# Shaping a nanobody against ClpS

A phenylalanine at the start of a helix marks this site on the ATP-dependent Clp protease adaptor protein ClpS. The starting nanobody meets it with both CDR2 and CDR3, two of its antigen-binding loops.

Target sequence: MSTLEQVQEEVLVEEAVGINNEIVLYNDDVNTFDHVIETLVRVCDHTWEQAEQCAILVHYKGKCTVKTGELPKLKPQCSALLEAGLSAEII

Starting nanobody: QVQLQESGGGLVQAGGSLRLSCAASGRLSSLTAMGWYRQAPGKEREFVATIFGGGFTYYADSVKGRFTISRDNAKNTVYLQMNSLKPEDTAVYYCAAADLSRFGIGVQADGFDYWGQGTQVTVSS

Co-folded model of the target and the binder:
């Protein structure tokens, strides 16, 4: 059993699990477009245009996936969104 | 202080086209959302379309595919190209604007702060 084969299997499993998680942002009746956009740029590494598009979807469709990735990375990002007053969760 | 002036309304036959214009004057930022609403007699004001500072647009289902909103930033003017017009499109069309710092994220509130006086569109059968 090769060491390289074991490492490749662990990496593939970890990447697959990480890809399946999402932070979803929901609408609310408190925050403005500007605040949502600025927060997404700062916390989720969005470009301004990506953040604006997400805010538009949240406004008209009620929700938008704002980040995908591994739980260890998403947890602090979701917490930062909540601390900024946004309605977010990991699914 | 922002002032909005609509133009381009009128009488047109069903199936025809009109282009509405909304010229904005006063302080506007690149973060201003602008849009169109309409109100038929005896009905509630209805969302038509919005264009955002990044150029993204959103349309009411009743006009999607027939109407196109666009913006000329050099002229501070927003347009509504209305094609395949139907008698149901008859209404007073209002231009609206808001800064994104005042535009609420909530589904029930658009947060537009500035409104034009409206332009009549009449579509005859």
């Amino acid at each position: 059993m090769s060491t390289l084969e074991q490492v490749q299997e662990e990496v593939l499993v970890e990447e697959a699990v990480g890809i399946n998680n999402e932070i979803v942002l929901y609408n609310d009746d408190v925050n403005t477009f500007d605040h949502v956009i600025e927060t997404l740029v700062r916390v989720c590494d969005h470009t301004w245009e990506q953040a604006e598009q997400c805010a538009i979807l949240v406004h008209y469709k009620g929700k938008c996936t704002v980040k995908t990735g591994e739980l260890p990375k998403l947890k602090p990002q979701c917490s930062a969104l909540l601390e900024a007053g946004l309605s977010a969760e990991i699914i | 202080q922002v002032q909005l002036q609509e133009s381009g309304g009128g009488l047109v036959q069903a199936g025809g086209s009109l282009r509405l214009s909304c010229a904005a004057s006063g302080r506007l930022s690149s973060l201003t959302a602008m849009g169109w609403y309409r109100q038929a007699p005896g009905k509630e004001r209805e969302f038509v379309a919005t264009i955002f500072g990044g150029g993204f647009t959103y349309y009411a289902d009743s006009v999607k595919g027939r109407f196109t909103i666009s913006r000329d930033n050099a002229k501070n003017t927003v347009y509504l190209q209305m094609n395949s017009l139907k008698p149901e499109d008859t209404a007073v069309y209002y231009c609206a604007a808001a800064d994104l710092s005042r535009f609420g994220i909530g589904v029930q509130a658009d947060g537009f702060d500035y409104w034009g006086q409206g332009t009549q569109v009449t579509v005859s059968s």

That phenylalanine is target Phe33, flanked by a loop and a second helix. Numbering is sequential along each chain and follows no antibody scheme. All structures and outcomes here are computed, not measured, with each mutation judged by how a model rates the predicted interface. Every round alters the template, meaning the best design so far.

## Round 1: L100F+G106Y

In CDR3, Leu100 rests on target Phe33 and pairs backbones with target Asp34. The Gly106 backbone hydrogen-bonds to target Asp28 and His59.

The variant is a far poorer predicted binder, with no reliable placement. Tyrosine may not fit where glycine approaches so closely, but either mutation could be responsible.

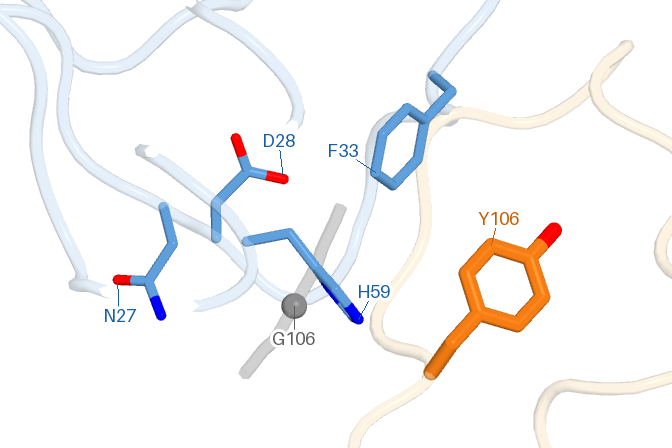
G106Y overlaid on the template pose, with the old residue gray, the new one orange, and target Asp28, Phe33 and His59 blue. Only one of the repeated predictions is pictured each time, with dashes for its possible hydrogen bonds; some don't hold up in repeat predictions, and the text doesn't count them.

## Round 2: I105V

Ile105 of CDR3 nestles among target Asp28, Asn31, Phe33, Val36, Ala55 and Val58, while its backbone bonds to target Asn31 and His59.

Valine makes the nanobody much less likely to bind, by the model, and its position becomes uncertain. Only one methylene group is removed, suggesting that this largely hydrophobic pocket needs close filling.

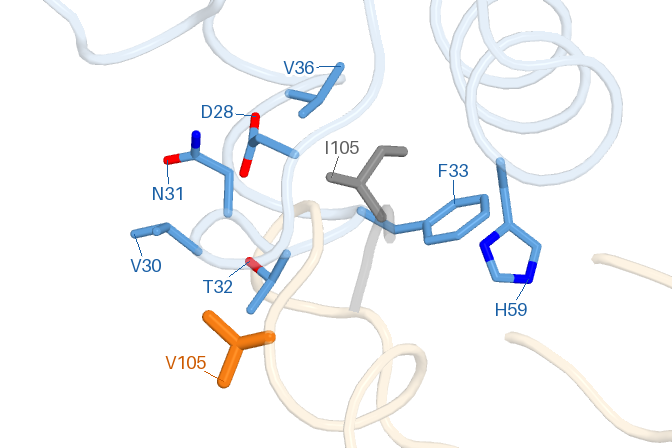
I105V overlaid on the template pose, beside target Asn31, Phe33 and Val36.

## Round 3: F103L

Phe103 of CDR3 lies against target Phe33 and His59, and pairs backbones with the former.

The variant is a better predicted binder and becomes the template. Leu103 keeps both interactions with target Phe33, although target His59 loses this packing and its bond to binder Gly104. The contacts alone do not explain the gain.

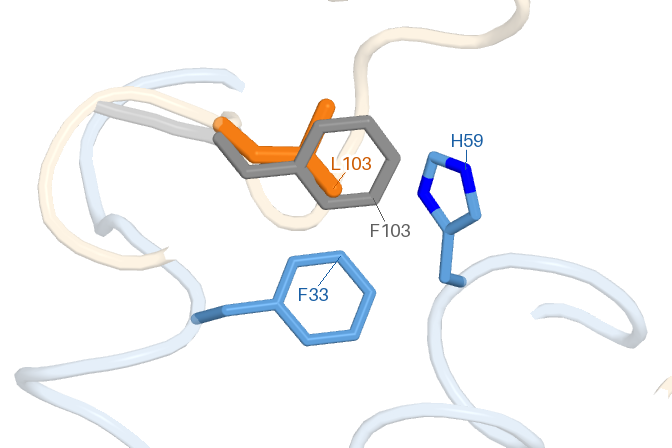
F103L beside target Phe33 and His59.

## Round 4: I105H

Histidine replaces binder Ile105, which occupies the pocket lined by target Phe33, Val36, Ala55 and Val58.

The mutation is predicted to destabilize the complex severely, and no dependable arrangement emerges. A flat, polar ring probably suits these hydrophobic walls poorly.

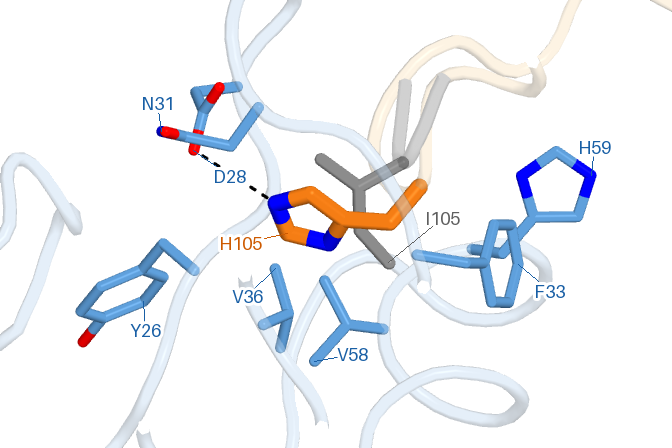
I105H among target Phe33, Val36, Val58 and His59.

## Round 5: G53R+L100I

Gly53 of CDR2 grazes target Glu52. Binder Leu100 contacts target Phe33 and bonds to the target Asp34 backbone.

This pair yields a much poorer predicted binder. Arg53 reaches target Trp48, while Ile100 leans on target Asp34 without either former interaction. Binder Leu31 and Ser101 lose their respective contacts with those target residues, though binder Gly104 regains its bond to target His59. The lost grip around position 100 may matter, but neither mutation is isolated.

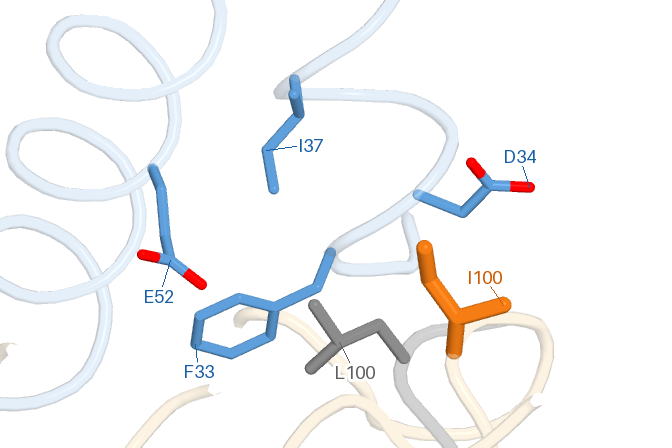
L100I with target Phe33, Asp34 and Ile37.

## Round 6: F52E+I105Y

Phe52 of CDR2 sits against target Phe33, Ile56 and Tyr60, and binder Ile105 fills the pocket beside target Val36.

By the model, the variant is far less likely to bind, and it cannot be placed with confidence. A charge on a hydrophobic patch and an oversized ring in the pocket are both plausible causes.

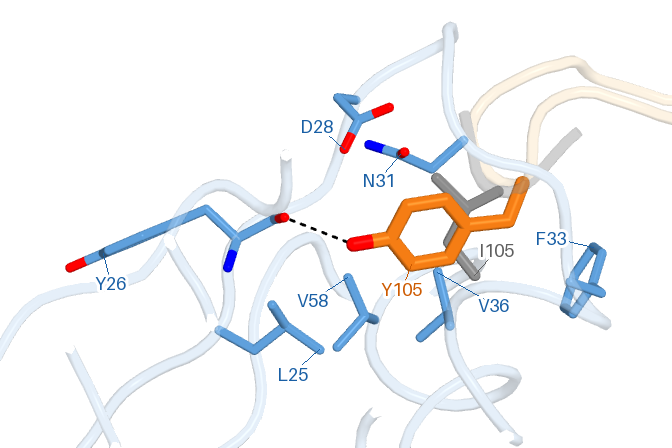
I105Y among target Tyr26, Phe33, Val36 and Val58.

## Round 7: Y58Q

Tyr58 of CDR2 lies along target Tyr60 and Lys61, hydrogen-bonding to the lysine.

Glutamine is predicted to destabilize the complex greatly. It touches target Ile56 and Tyr60 but leaves Lys61, and binder Thr50 loses its bond to target Tyr60. The broad aromatic ring probably steadies this edge of the interface.

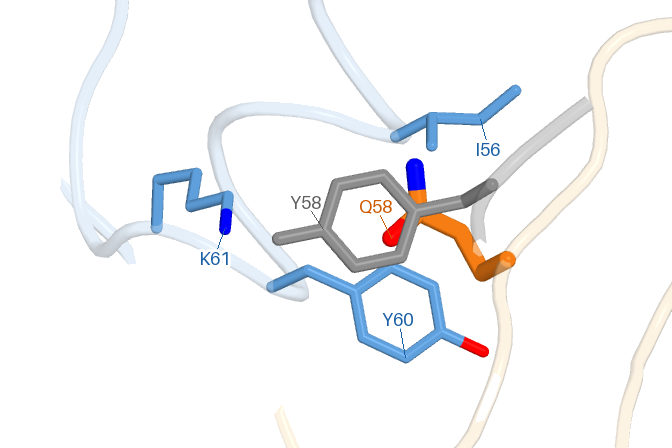
Y58Q beside target Ile56, Tyr60 and Lys61.

## Round 8: Y58H+G106L

Binder Tyr58 engages target Tyr60 and Lys61, while binder Gly106 pairs backbones with target Asp28.

The result is a far poorer predicted binder, without a trustworthy pose. Histidine may cover too little surface, leucine may crowd the target loop, or both.

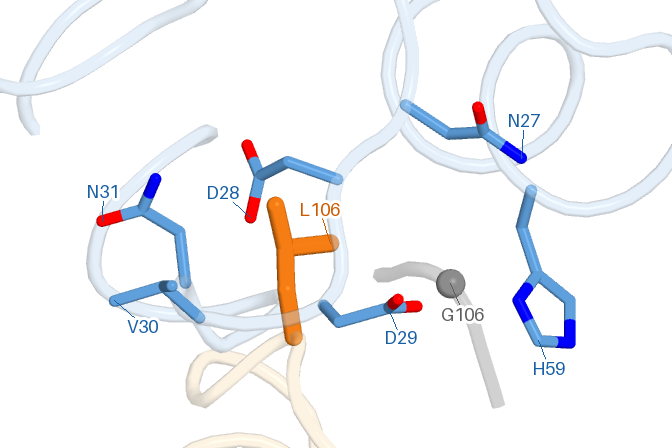
G106L overlaid on the template pose, near target Asn27, Asp28 and His59.

## Round 9: F56G+S101T

Phe56 of CDR2 contacts target Glu49 and Gln53, and Ser101 of CDR3 touches target Asp34.

The pair is predicted to stabilize the complex, and both mutations enter the template. The backbones of binder Gly55 and Gly56 now bond to target Glu52. Thr101 keeps the serine's contact, while binder Tyr58 loses its bond to target Lys61. Glycine may let CDR2 curl around the carboxylate, though threonine could share the credit.

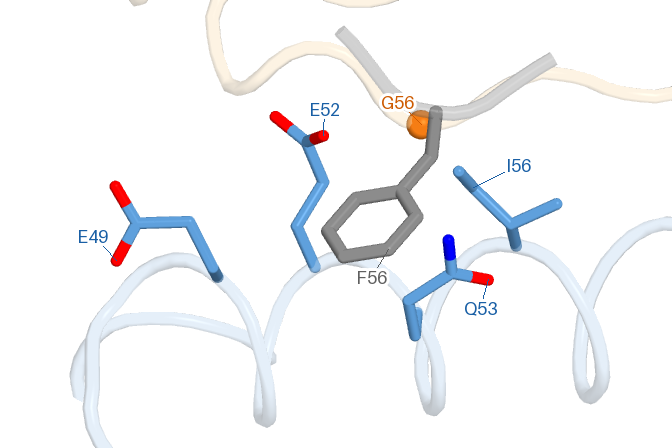
F56G with target Glu49, Glu52 and Gln53.

## Round 10: G54Y+G106F

Both binder glycines hydrogen-bond through their backbones: Gly54 in CDR2 to target Glu52, and Gly106 in CDR3 to target Asp28 and His59.

The variant is much less likely to bind, by the model. With no credible pose to inspect, this round alone cannot show which added ring is at fault.

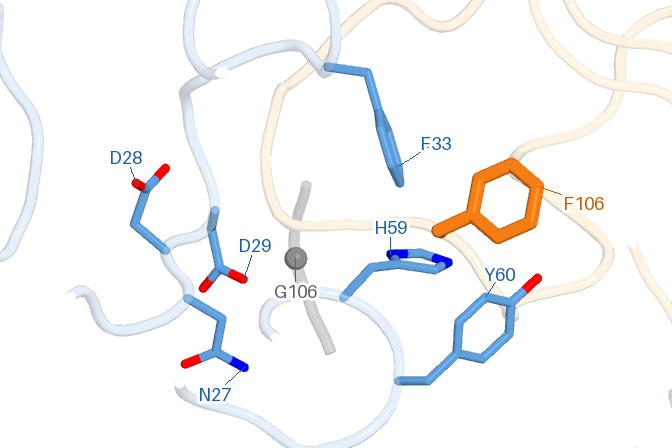
G106F overlaid on the template pose, near target Asp28, His59 and Tyr60.

## Round 11: G54Y

Binder Gly54, whose backbone bonds to target Glu52, now changes alone.

This is a better predicted binder and the new template. Tyr54 keeps the bond and spreads over target Trp48, Glu49 and Glu52. Binder Gly53 also bonds to that Glu52, while binder Leu31 leaves target Trp48. The added packing likely explains the gain.

The comparison implicates G106F in round 10, consistent with little room at binder position 106.

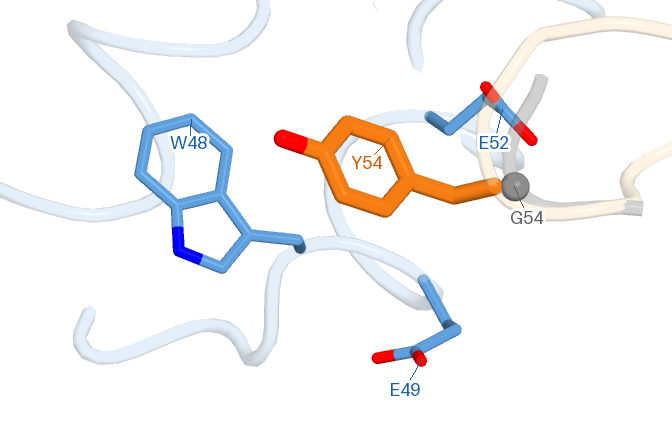
G54Y beside target Trp48, Glu49 and Glu52.

## Round 12: R102Y

Arg102 of CDR3 only brushes target Thr32.

Tyrosine is predicted to destabilize the complex sharply, leaving the pose unresolved. So faint a contact does not explain the loss. Arginine might support the loop's shape or complement the acidic surface nearby.

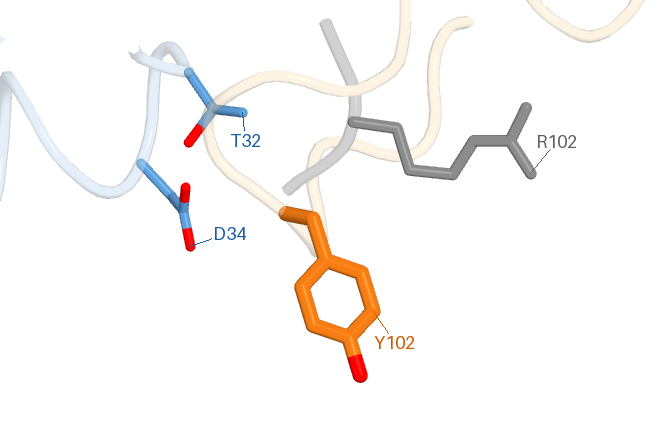
R102Y overlaid on the template pose, near target Thr32 and Asp34.

## Round 13: Y54S

Binder Tyr54 covers target Trp48, Glu49 and Glu52, with a backbone bond to the last.

Serine gives a poorer predicted binder. It keeps that bond and adds a side-chain bond to target Glu52, but the ring's packing disappears, as does binder Gly55's bond to the glutamate. Covering this surface appears to be worth more than the new polar contact.

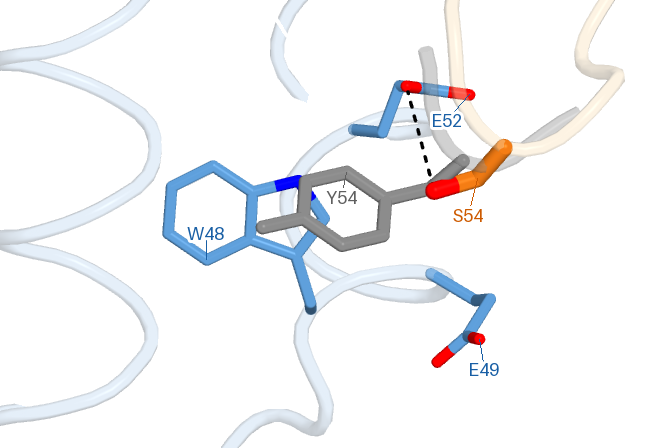
Y54S beside target Trp48, Glu49 and Glu52.

## Round 14: Q108G

Gln108 of CDR3 makes marginal contact with target Asp29.

The variant is about as likely to bind, by the model, and the template keeps glutamine. Gly108 has no persistent target contact, suggesting that this side chain contributes little.

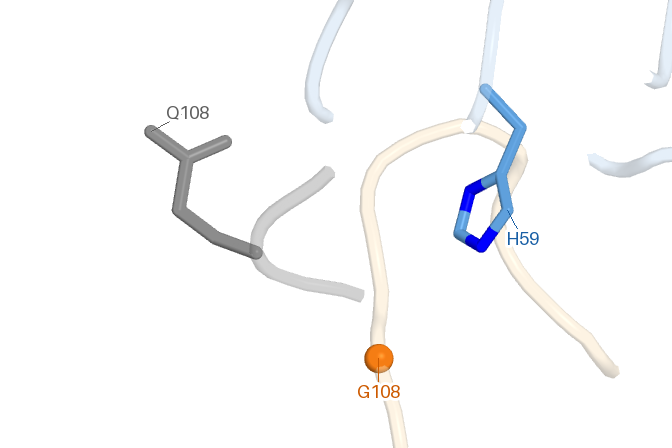
Q108G near target His59, with the template overlaid on the new pose.

## Round 15: V107P

Val107 of CDR3 lightly touches target Asn27 and His59.

Proline is predicted to destabilize the complex. It makes no lasting contact, and the nanobody shifts. Binder Tyr54 trades target Glu49 for Ile37, while binder Thr101 gains packing and a backbone bond with target Phe33. Binder Leu100 releases target Phe33 and Asp34. Proline's constrained backbone may reshape the loop.

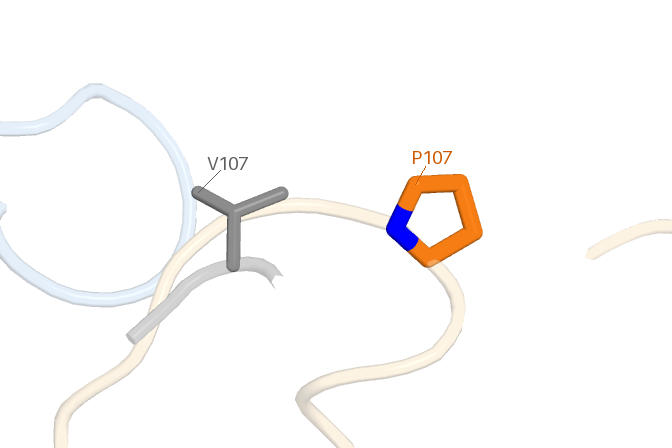
V107P with the template overlaid on the new pose and no target residue near enough to draw.

## Round 16: G55E

Gly55 of CDR2 offers a backbone hydrogen bond to target Glu52.

Glutamate makes a far poorer predicted binder and finds no steady partner. Binder Gly53 also loses target Glu52, and binder Phe47 and Thr50 lose target Tyr60, although binder Val107 gains contact with target Asp29. The new side chain may distort the turn or be repelled by the acidic helix.

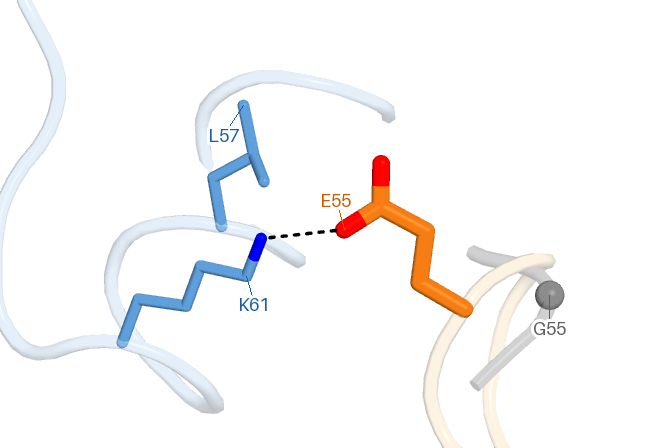
G55E near target Leu57 and Lys61, with the template overlaid on the new pose.

## Round 17: I105H

In the current template, binder Ile105 still sits among target Phe33, Val36, Ala55 and Val58, with backbone bonds to target Asn31 and His59.

As in round 4, the model finds the variant far less likely to bind and cannot place it reliably. The intervening gains apparently cannot offset a mismatched pocket.

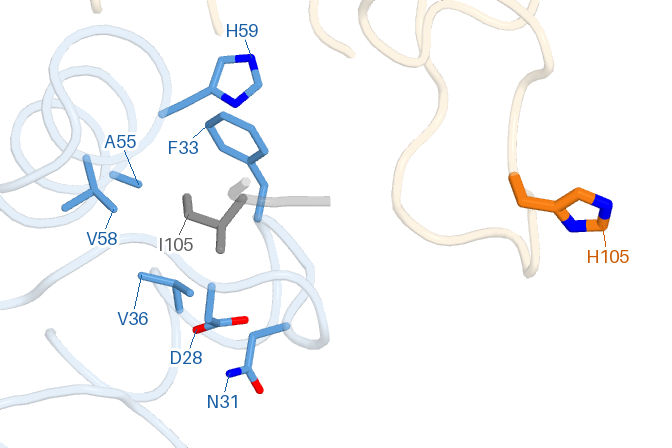
I105H overlaid on the template pose, among target Phe33, Val36, Ala55 and Val58.

## Round 18: G56R

Gly56 of CDR2 bonds through its backbone to target Glu52.

Arginine is predicted to destabilize the complex heavily, and no convincing pose results. Although a positive charge might seem suited to this acidic patch, glycine's small size and backbone freedom probably matter more.

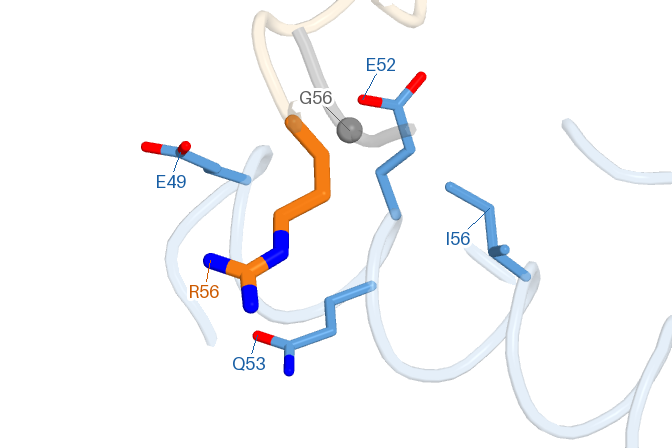
G56R with target Glu49, Glu52 and Gln53.

## What ClpS wants from a binder

The best design is the round 11 template, carrying G54Y+F56G+S101T+F103L. It is a far better predicted binder than the start, with a confidently modelled interface.

Final nanobody: QVQLQESGGGLVQAGGSLRLSCAASGRLSSLTAMGWYRQAPGKEREFVATIFGYGGTYYADSVKGRFTISRDNAKNTVYLQMNSLKPEDTAVYYCAAADLTRLGIGVQADGFDYWGQGTQVTVSS

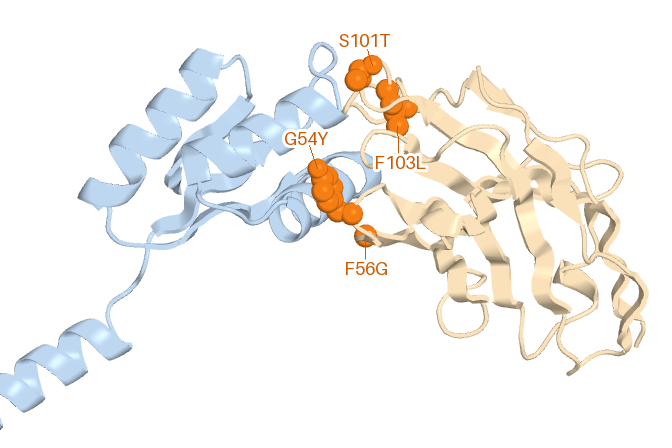
The final complex, with the target pale blue, the binder pale orange and side chains that differ from the start as orange spheres.

In CDR3, the predictions favor isoleucine at 105 for the pocket beside target Phe33, and glycine at 106 for backbone bonds to target Asp28 and His59. Binder Leu100 and Leu103 combine hydrophobic packing with backbone pairing, and leucine is preferred to phenylalanine at 103. Binder Arg102 is worth keeping despite its slight contact.

In CDR2, they favor a glycine-rich turn that presents its backbone to target Glu52, with glycine at binder positions 55 and 56 and an aromatic ring at 54 against target Trp48. The aromatic binder residues Phe47, Phe52 and Tyr58 gather around target Tyr60, supported by a hydrogen bond from binder Thr50.

On the binder, the predictions argue against a smaller or polar residue at 105, bulk at 106, proline at 107, glutamine at 58, and long, charged side chains at 55 or 56.